Designing a nanobody against a Bacteroidota periplasmic binding fold protein

The target is a type 1 periplasmic binding fold superfamily protein from Bacteroidota.

Target sequence: MKPRFSFALLLLLSSTCLLQSCKKDDEPEPVNEEELITTFRLTFTEVGNSSNTFTATLSDPDGEGPTAPTVDEIMLDSATTYNVTAEFLNESDPNDVEDITEEIREEDDQHLLCFSPSGVDLTVNRTDSDGTYEVGLTSDWVAGAAGSGTITIALRHQPGVKDGTCDPGEADLEATFDVTIQ

Starting nanobody, numbered sequentially along the chain: QVQLQESGGGLVQPGGSLRLSCAASGFTFSNFRMSWVRQAPGEGREWVSDISGDGSDTFYADSVKGRFTIARDNVKNTLYLLMDSLKSDDTAVYYCARVWFWSRRRRVGSAHWGQGTQVTVSS

The predicted pose of the binder on its target:
Amino acid sequence: MKPRFSFALLLLLSSTCLLQSCKKDDEPEPVNEEELITTFRLTFTEVGNSSNTFTATLSDPDGEGPTAPTVDEIMLDSATTYNVTAEFLNESDPNDVEDITEEIREEDDQHLLCFSPSGVDLTVNRTDSDGTYEVGLTSDWVAGAAGSGTITIALRHQPGVKDGTCDPGEADLEATFDVTIQ
Amino acid sequence: QVQLQESGGGLVQPGGSLRLSCAASGFTFSNFRMSWVRQAPGEGREWVSDISGDGSDTFYADSVKGRFTIARDNVKNTLYLLMDSLKSDDTAVYYCARVWFWSRRRRVGSAHWGQGTQVTVSS
Repeated sequence: MKPRFSFALLLLLSSTCLLQSCKKDDEPEPVNEEELITTFRLTFTEVGNSSNTFTATLSDPDGEGPTAPTVDEIMLDSATTYNVTAEFLNESDPNDVEDITEEIREEDDQHLLCFSPSGVDLTVNRTDSDGTYEVGLTSDWVAGAAGSGTITIALRHQPGVKDGTCDPGEADLEATFDVTIQ
Repeated sequence: QVQLQESGGGLVQPGGSLRLSCAASGFTFSNFRMSWVRQAPGEGREWVSDISGDGSDTFYADSVKGRFTIARDNVKNTLYLLMDSLKSDDTAVYYCARVWFWSRRRRVGSAHWGQGTQVTVSS
């Protein structure tokens, strides 16, 4: 077991906080960390057959309220590649849907989508870029052999620390889909 | 064929303890965050607690924090809720659920519930 608090304690023991107890950070926080994301939608288009387009959605617009969540399964054909787009929405007010995807795109140098297939023959290759690193709002999904498993998708927020990997920053959202390749 | 079966509920006096169990099958249990949700008579469902797939992160509603403990056994595919210092307000049907959606603002989307197990706290 690694003591995760050791490094934070060493930084907090630095005299800067105690010596500057009256110092205030007067710069505004980025507002994107205050955005509510209730809906994650994937749109799949089959490569070589663009008329085959479908979606898979995970949505929980009111949490513990009376609105039931949407929990789609992803159904893919074997030996098939899909162009995939990801959308993030705030549907907590059905009369005022907010497109959070646009905010992510505007701050693409601070965000990375991370894809973790498990138990399925599925490879995900990101196809977009912030100019330096990948983002993941668009990707190619290569389905191989038939089988069933899952994919977990995380939206990482990495302001000032993006390095092309999924380690830095914090997750804004984590979603897990059941996947069937048929 | 996701199946979740809760057990361990019952009648208990205030201040008492219970251990709820949830047997899971039909999916790879360790891949999913799991939650406990409760529904009191005449109320909506209330999130109680959740636990990450590997068991390393746990979260609790303020109403149960310090009294309830969530745990999982990924070998036996079983989720637990250890309830101590029970109060009459804890009377509810308790459901375990598979989490599909988590966000930093602590929105937890759960789906696939069992039949539930009744907990009644009464003097």

Every structure and outcome here is a computed prediction, not a laboratory measurement.

In step 1, the binder mutations R98Q and R104Q are predicted to make a looser binder than the starting design. Both CDR3 arginines form salt bridges, R98 with target D178 and R104 with target E170 and D172. Q98 has no lasting contact. Q104 hydrogen bonds to target E170 and keeps the backbone pairing with D172, but carries no charge. Positive charge probably suits this acidic surface, though the two losses cannot be separated. The starting sequence remains the working design.

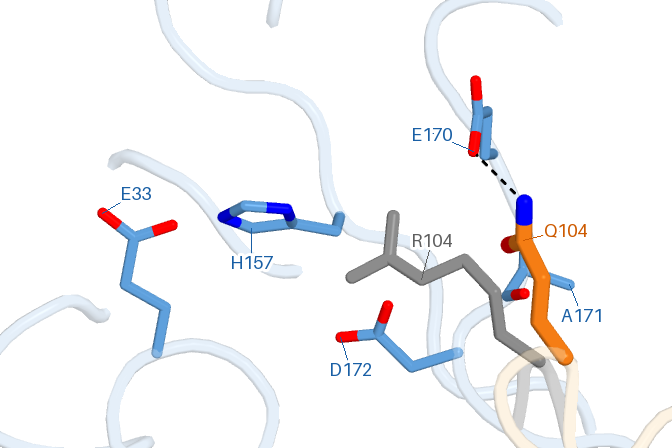
R104Q near target E170, A171 and D172, with the old side chain in gray, the new one in orange and target residues in blue. Throughout, dashed lines are the polar contacts of just the one model drawn; a bond that most other predictions lack is treated as absent in the text.

Step 2 puts F101K on the binder, and predicted binding falls sharply. F101, in CDR3, rests against target I37, T38 and L173, whereas the lysine variant cannot be placed on the target with confidence. A charged amine is presumably costly to bury in this largely nonpolar patch. F101 stays.

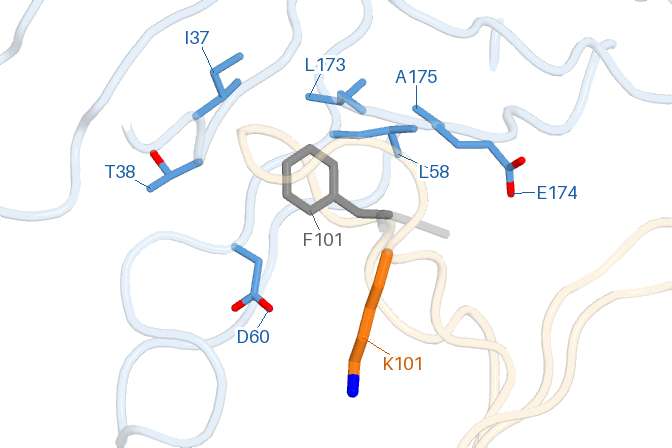
F101K, with the variant laid onto the earlier design's pose, near target I37, T38, L58 and L173.

Taken on its own, S103T in step 3 appears neutral for predicted binding. S103, in CDR3, only grazes target I37, D172 and L173. Threonine adds a methyl group and settles against target L173, but binder N31 loses its hydrogen bond to target T150, and binder W100 loses contact with target F177 and D178. Gains and losses may cancel, and the mutation is not kept.

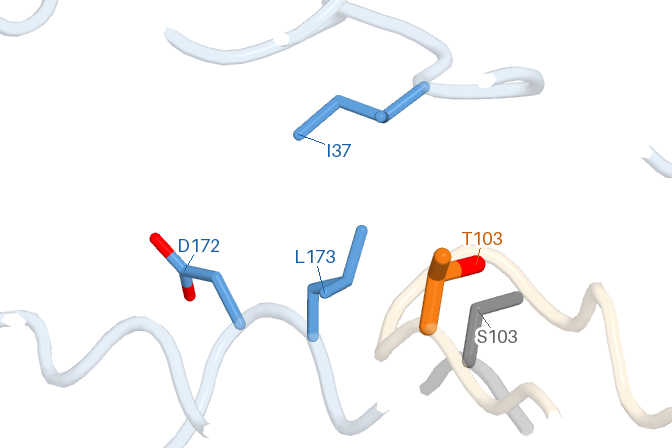
S103T beside target I37, D172 and L173.

With W102F and A111S in step 4, modelled binding is greatly diminished. W102 lies against target A171 and E174, and its backbone hydrogen bonds to that of E174, on a target strand. In the variant the binder moves, and F102 meets target I37 and L173 instead, without the backbone bond. S111 skims target P69, where alanine had no stable contact, and binder R105 gains a salt bridge with target E33. Disturbed strand pairing is a plausible cause, though neither mutation is tested alone. Both are dropped.

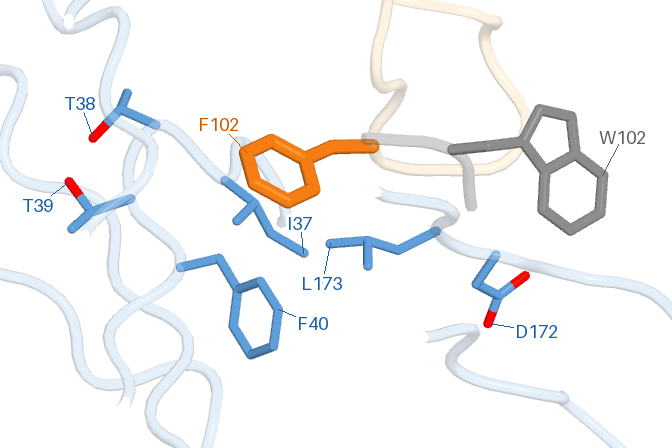
W102F, with the old binder laid onto the new pose, near target I37, T38 and L173.

Step 5 brings N31D and R107H, and predicted binding improves. In CDR1, D31 keeps the asparagine's hydrogen bonds to target S118 and T150 and adds a backbone hydrogen bond to T152. A carboxylate is a good acceptor for hydroxyl groups, which may help here. In CDR3, R107 touches target L36, D62 and G63 and bonds to the D60 backbone, while H107 has no regular partner. The binder repositions, and its R106 takes over the contact with target L36. Both mutations enter the working design, with the credit undivided.

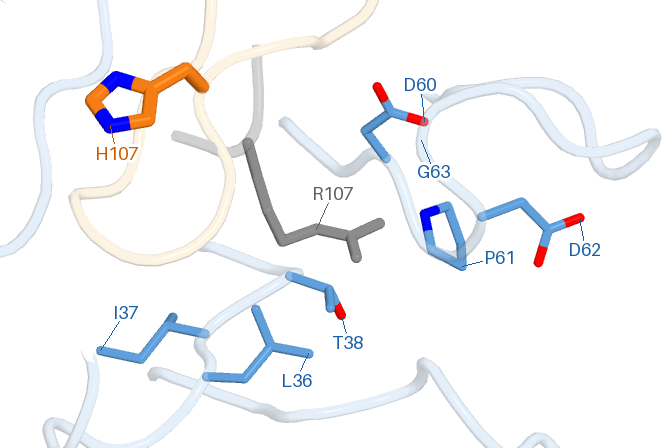
R107H near target L36, D60, D62 and G63.

In step 6, F101M is predicted to make a tighter binder than the working design. In the current pose, F101 sits among target T38, T39, F40, L58, S59, L173 and A175. Methionine keeps T38, L58, S59 and L173 of these, and binder D31 now also leans on target T150. A flexible nonpolar chain may fit this patch more comfortably than a rigid ring, even though it touches less of it. M101 is carried forward.

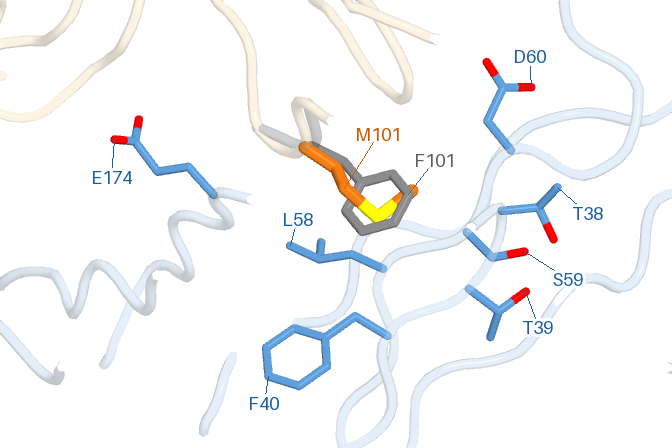
F101M among target T38, T39, F40, L58 and S59.

Step 7 places M101W and S110A on the binder, and computed binding drops far below that of the working design. Tryptophan spreads across target I37, T38, T39, F40, L58, L173 and A175, a wider footprint than methionine's. Alanine lacks a hydroxyl and loses the hydrogen bond from S110 to the backbone of target S59, and binder framework residue R45 lets go of target E64. The indole may be too bulky, or the lost polar contacts may matter. Neither mutation is kept.

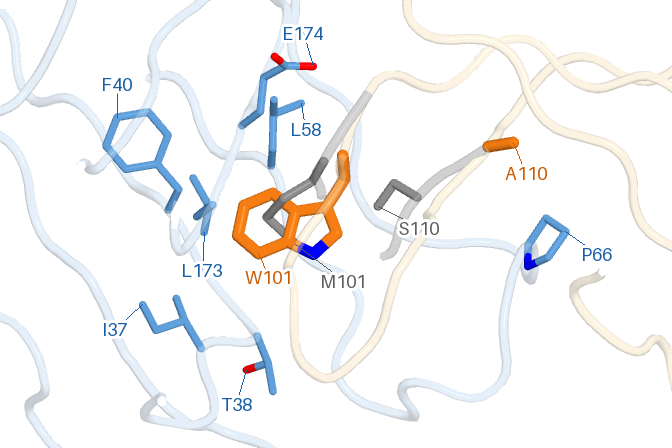
M101W and S110A near target I37, T38, F40, L58 and L173.

Taken together, W100Y and R106Y in step 8 leave predicted binding about the same. Y100 preserves the tryptophan's contacts with target L58 and V71 and its backbone pairing with T176, and also reaches D60 and P69. Y106 stays against target L36 but lacks the arginine's bond to the D60 backbone. Polar links to target S59, E64 and D172 also disappear, perhaps offsetting the added packing. The working design is unchanged.

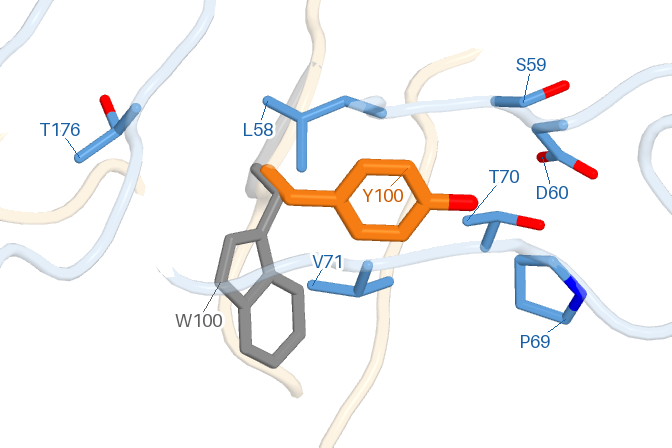
W100Y near target L58, D60, P69, V71 and T176.

In the presence of R105S and G109I, in step 9, modelled binding is enhanced. R105 bonds to the backbone of target E34 and lies along L36, whereas serine only brushes target E35. G109 just reaches target D60, and isoleucine extends that faint contact to I37 and T38. As the binder resettles, its M101 loses target T38 and S59, and its R104 loses the salt bridge with target D172. These contacts do not explain the gain, although replacing a glycine could restrain CDR3 in a useful shape. Both mutations join the working design.

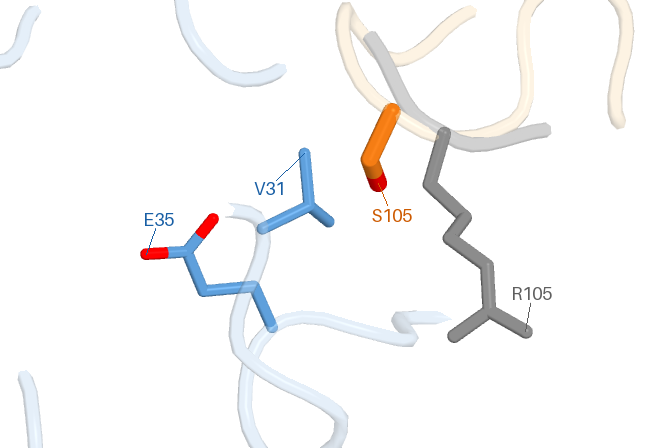
R105S, with the old binder laid onto the new pose, near target V31 and E35.

Step 10 brings R33Y and S103D, and predicted binding worsens greatly. R33, in CDR1, forms a salt bridge with target E174, which tyrosine hardly reaches. D103 presses against target L173, which serine only grazed, and brings negative charge toward an acidic strand. Either change could hurt the charge match. In the altered pose, a salt bridge from binder R98 to target D178 and a contact from binder M101 to target A175 do not make up the loss. The pair is discarded.

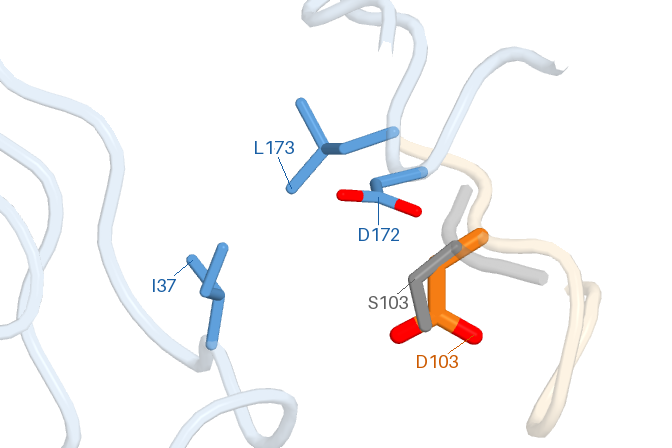
S103D beside target I37, D172 and L173.

In step 11, S110I is expected to make the binder neither tighter nor looser. By now S110 has only a glancing contact with target V71, and isoleucine lies against target L58, S59, D60 and P69. The binder adjusts, however, and its M101 trades target L58 for T38, so the new packing may come at a price. S110 stays.

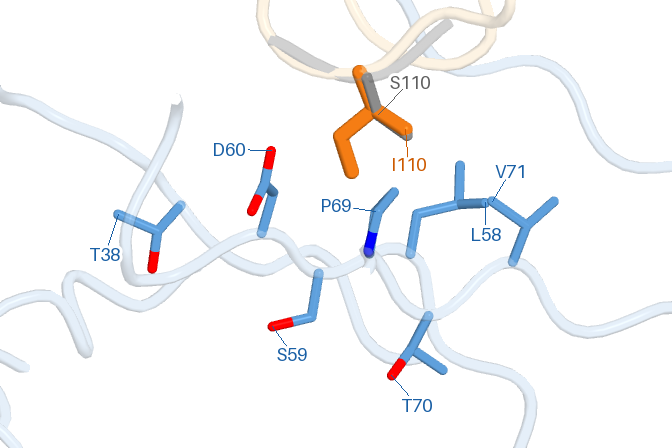
S110I near target L58, S59, D60, P69 and V71.

Step 12 puts R33H and S103H on the binder, and computed binding is far lower. Histidine, shorter than arginine and mostly uncharged, loses the salt bridge from position 33 to target E174. With the binder displaced, H103 makes more contact than serine, bonding to the backbone of target E35 and touching L36, I37 and L173. The lost salt bridge is shared with step 10 and is a likely cause, but both steps also change S103, so crowding there cannot be excluded. Both mutations are dropped.

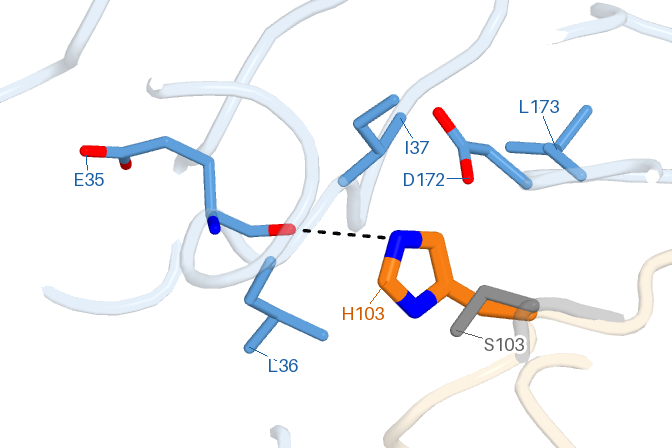
S103H near target E35, L36, I37 and L173.

As a pair, W100Y and I109G in step 13 are predicted to disfavor binding. Y100 retains target L58, V71 and the backbone pairing with T176, loses D178 and adds a hydrogen bond to the S59 backbone. Glycine gives up the light contacts with target I37 and T38. The binder shifts, its R98 gaining a salt bridge with target D178 and its R45 losing a bond to target E64. Since W100Y was tolerated in step 8, the return to glycine is the likelier cause, though it is not isolated. W100 and I109 stay.

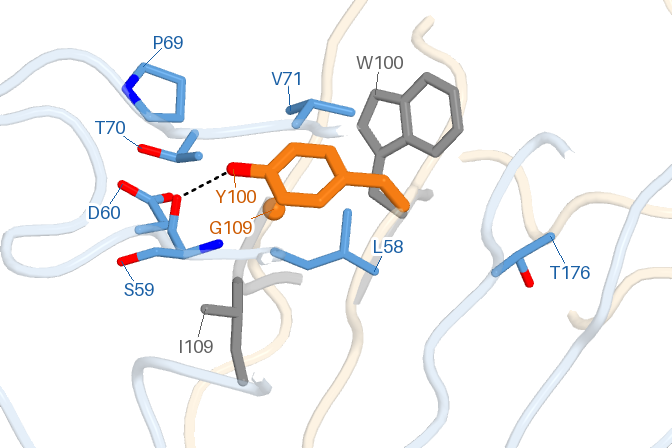
W100Y and I109G near target L58, S59, D60, V71 and T176.

With F59N and S105V in step 14, modelled binding appears unaffected. Binder position 59, in CDR2, has no persistent target contact with either side chain. V105 rests on target E34, where serine skimmed E35, and a change in pose brings binder I109 against target T38. This extra packing seems to add little, and neither mutation is adopted.

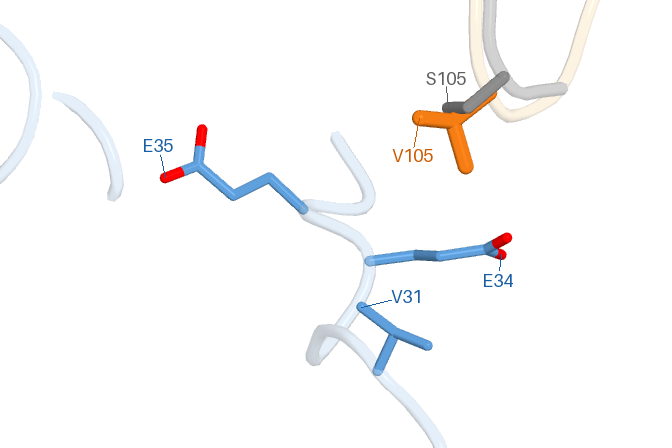
S105V near target V31, E34 and E35.

Step 15 concerns H107L, and predicted binding worsens. Leucine contacts target L36 and T38, where histidine had no fixed partner. The binder rearranges, gaining packing at its positions 103 to 105, but its R106 loses target L36 and its R45 loses target E64. The leucine may draw the loop into a less favorable overall fit. H107 stays.

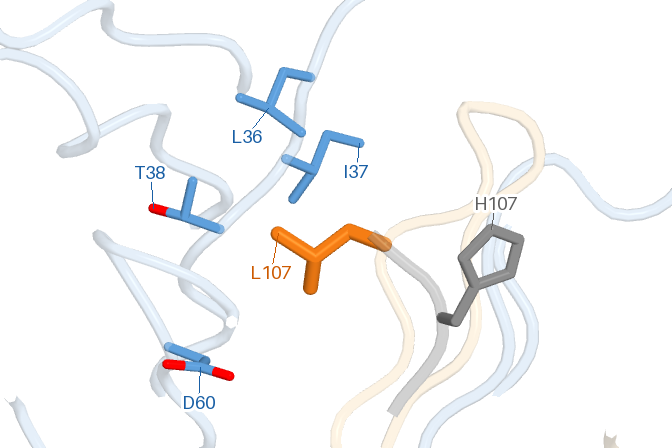
H107L, with the old binder laid onto the new pose, near target L36, I37, T38 and D60.

In step 16, I109V is predicted to leave the binder about as tight as the working design. Although the binder moves, valine makes the same light contacts as isoleucine with target I37, T38 and D60. Both are beta-branched, which fits the idea that this position acts through loop shape. I109 is retained.

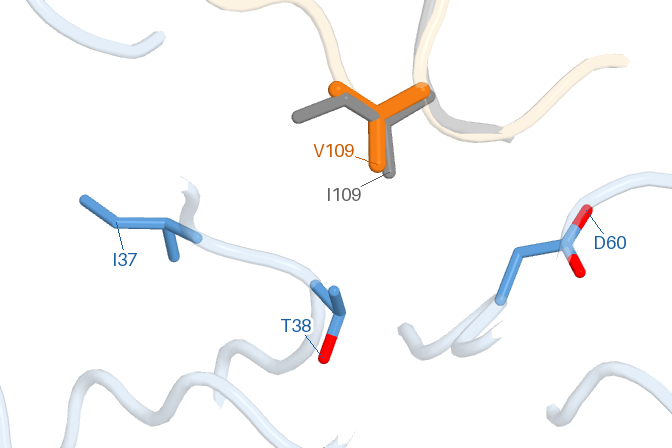
I109V near target I37, T38 and D60.

Step 17 places D31N and F59L on the binder, and computed binding goes down. N31 still hydrogen bonds to target S118 and T150, but the pose changes and the close packing against T150 is lost. Binder position 59 makes no stable contact before or after, and tolerated a change in step 14, so the loss of aspartate is the more probable cause. Neither mutation is kept.

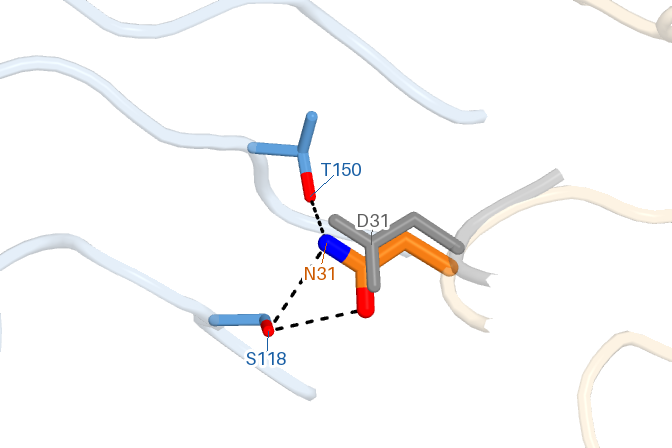
D31N beside target S118 and T150.

The best design overall is the working design from step 9, carrying N31D, F101M, R105S, R107H and G109I. It is predicted to bind far better than the start, and its interface is modelled with confidence.

Final sequence: QVQLQESGGGLVQPGGSLRLSCAASGFTFSDFRMSWVRQAPGEGREWVSDISGDGSDTFYADSVKGRFTIARDNVKNTLYLLMDSLKSDDTAVYYCARVWMWSRSRHVISAHWGQGTQVTVSS

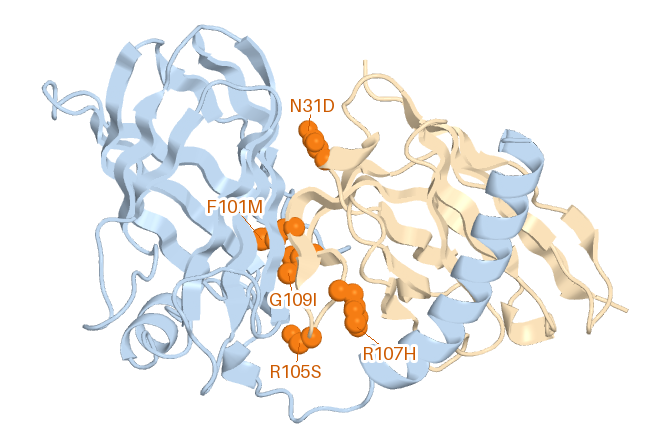
The whole final complex, with the target in pale blue, the binder in pale orange and the side chains that differ from the start as orange spheres.

The predictions favor a binder whose CDR3 runs along a target strand, with the backbones of W100, W102 and R104 bonded to target T176, E174 and D172. Around this pairing, they favor an aromatic residue at binder position 100 against target L58 and V71, tryptophan at 102, and methionine at 101 against target L58 and L173. Methionine is the one improvement isolated by a single mutation. The acidic side chains of the strand appear to want arginines, binder R33 for target E174 and binder R104 for target E170. Paired mutations also point to aspartate at binder position 31, facing target S118 and T150, and to a beta-branched residue at 109.

The predictions disfavor lysine at binder position 101 and leucine at 107. With less certainty, because the mutations came in pairs, they argue against tryptophan at 101, phenylalanine at 102, glycine at 109, aspartate or histidine in place of a small residue at 103, and removal of the salt-bridging arginines. Added contact alone is a poor guide on this target, where the favored designs preserve the strand pairing and the charge match.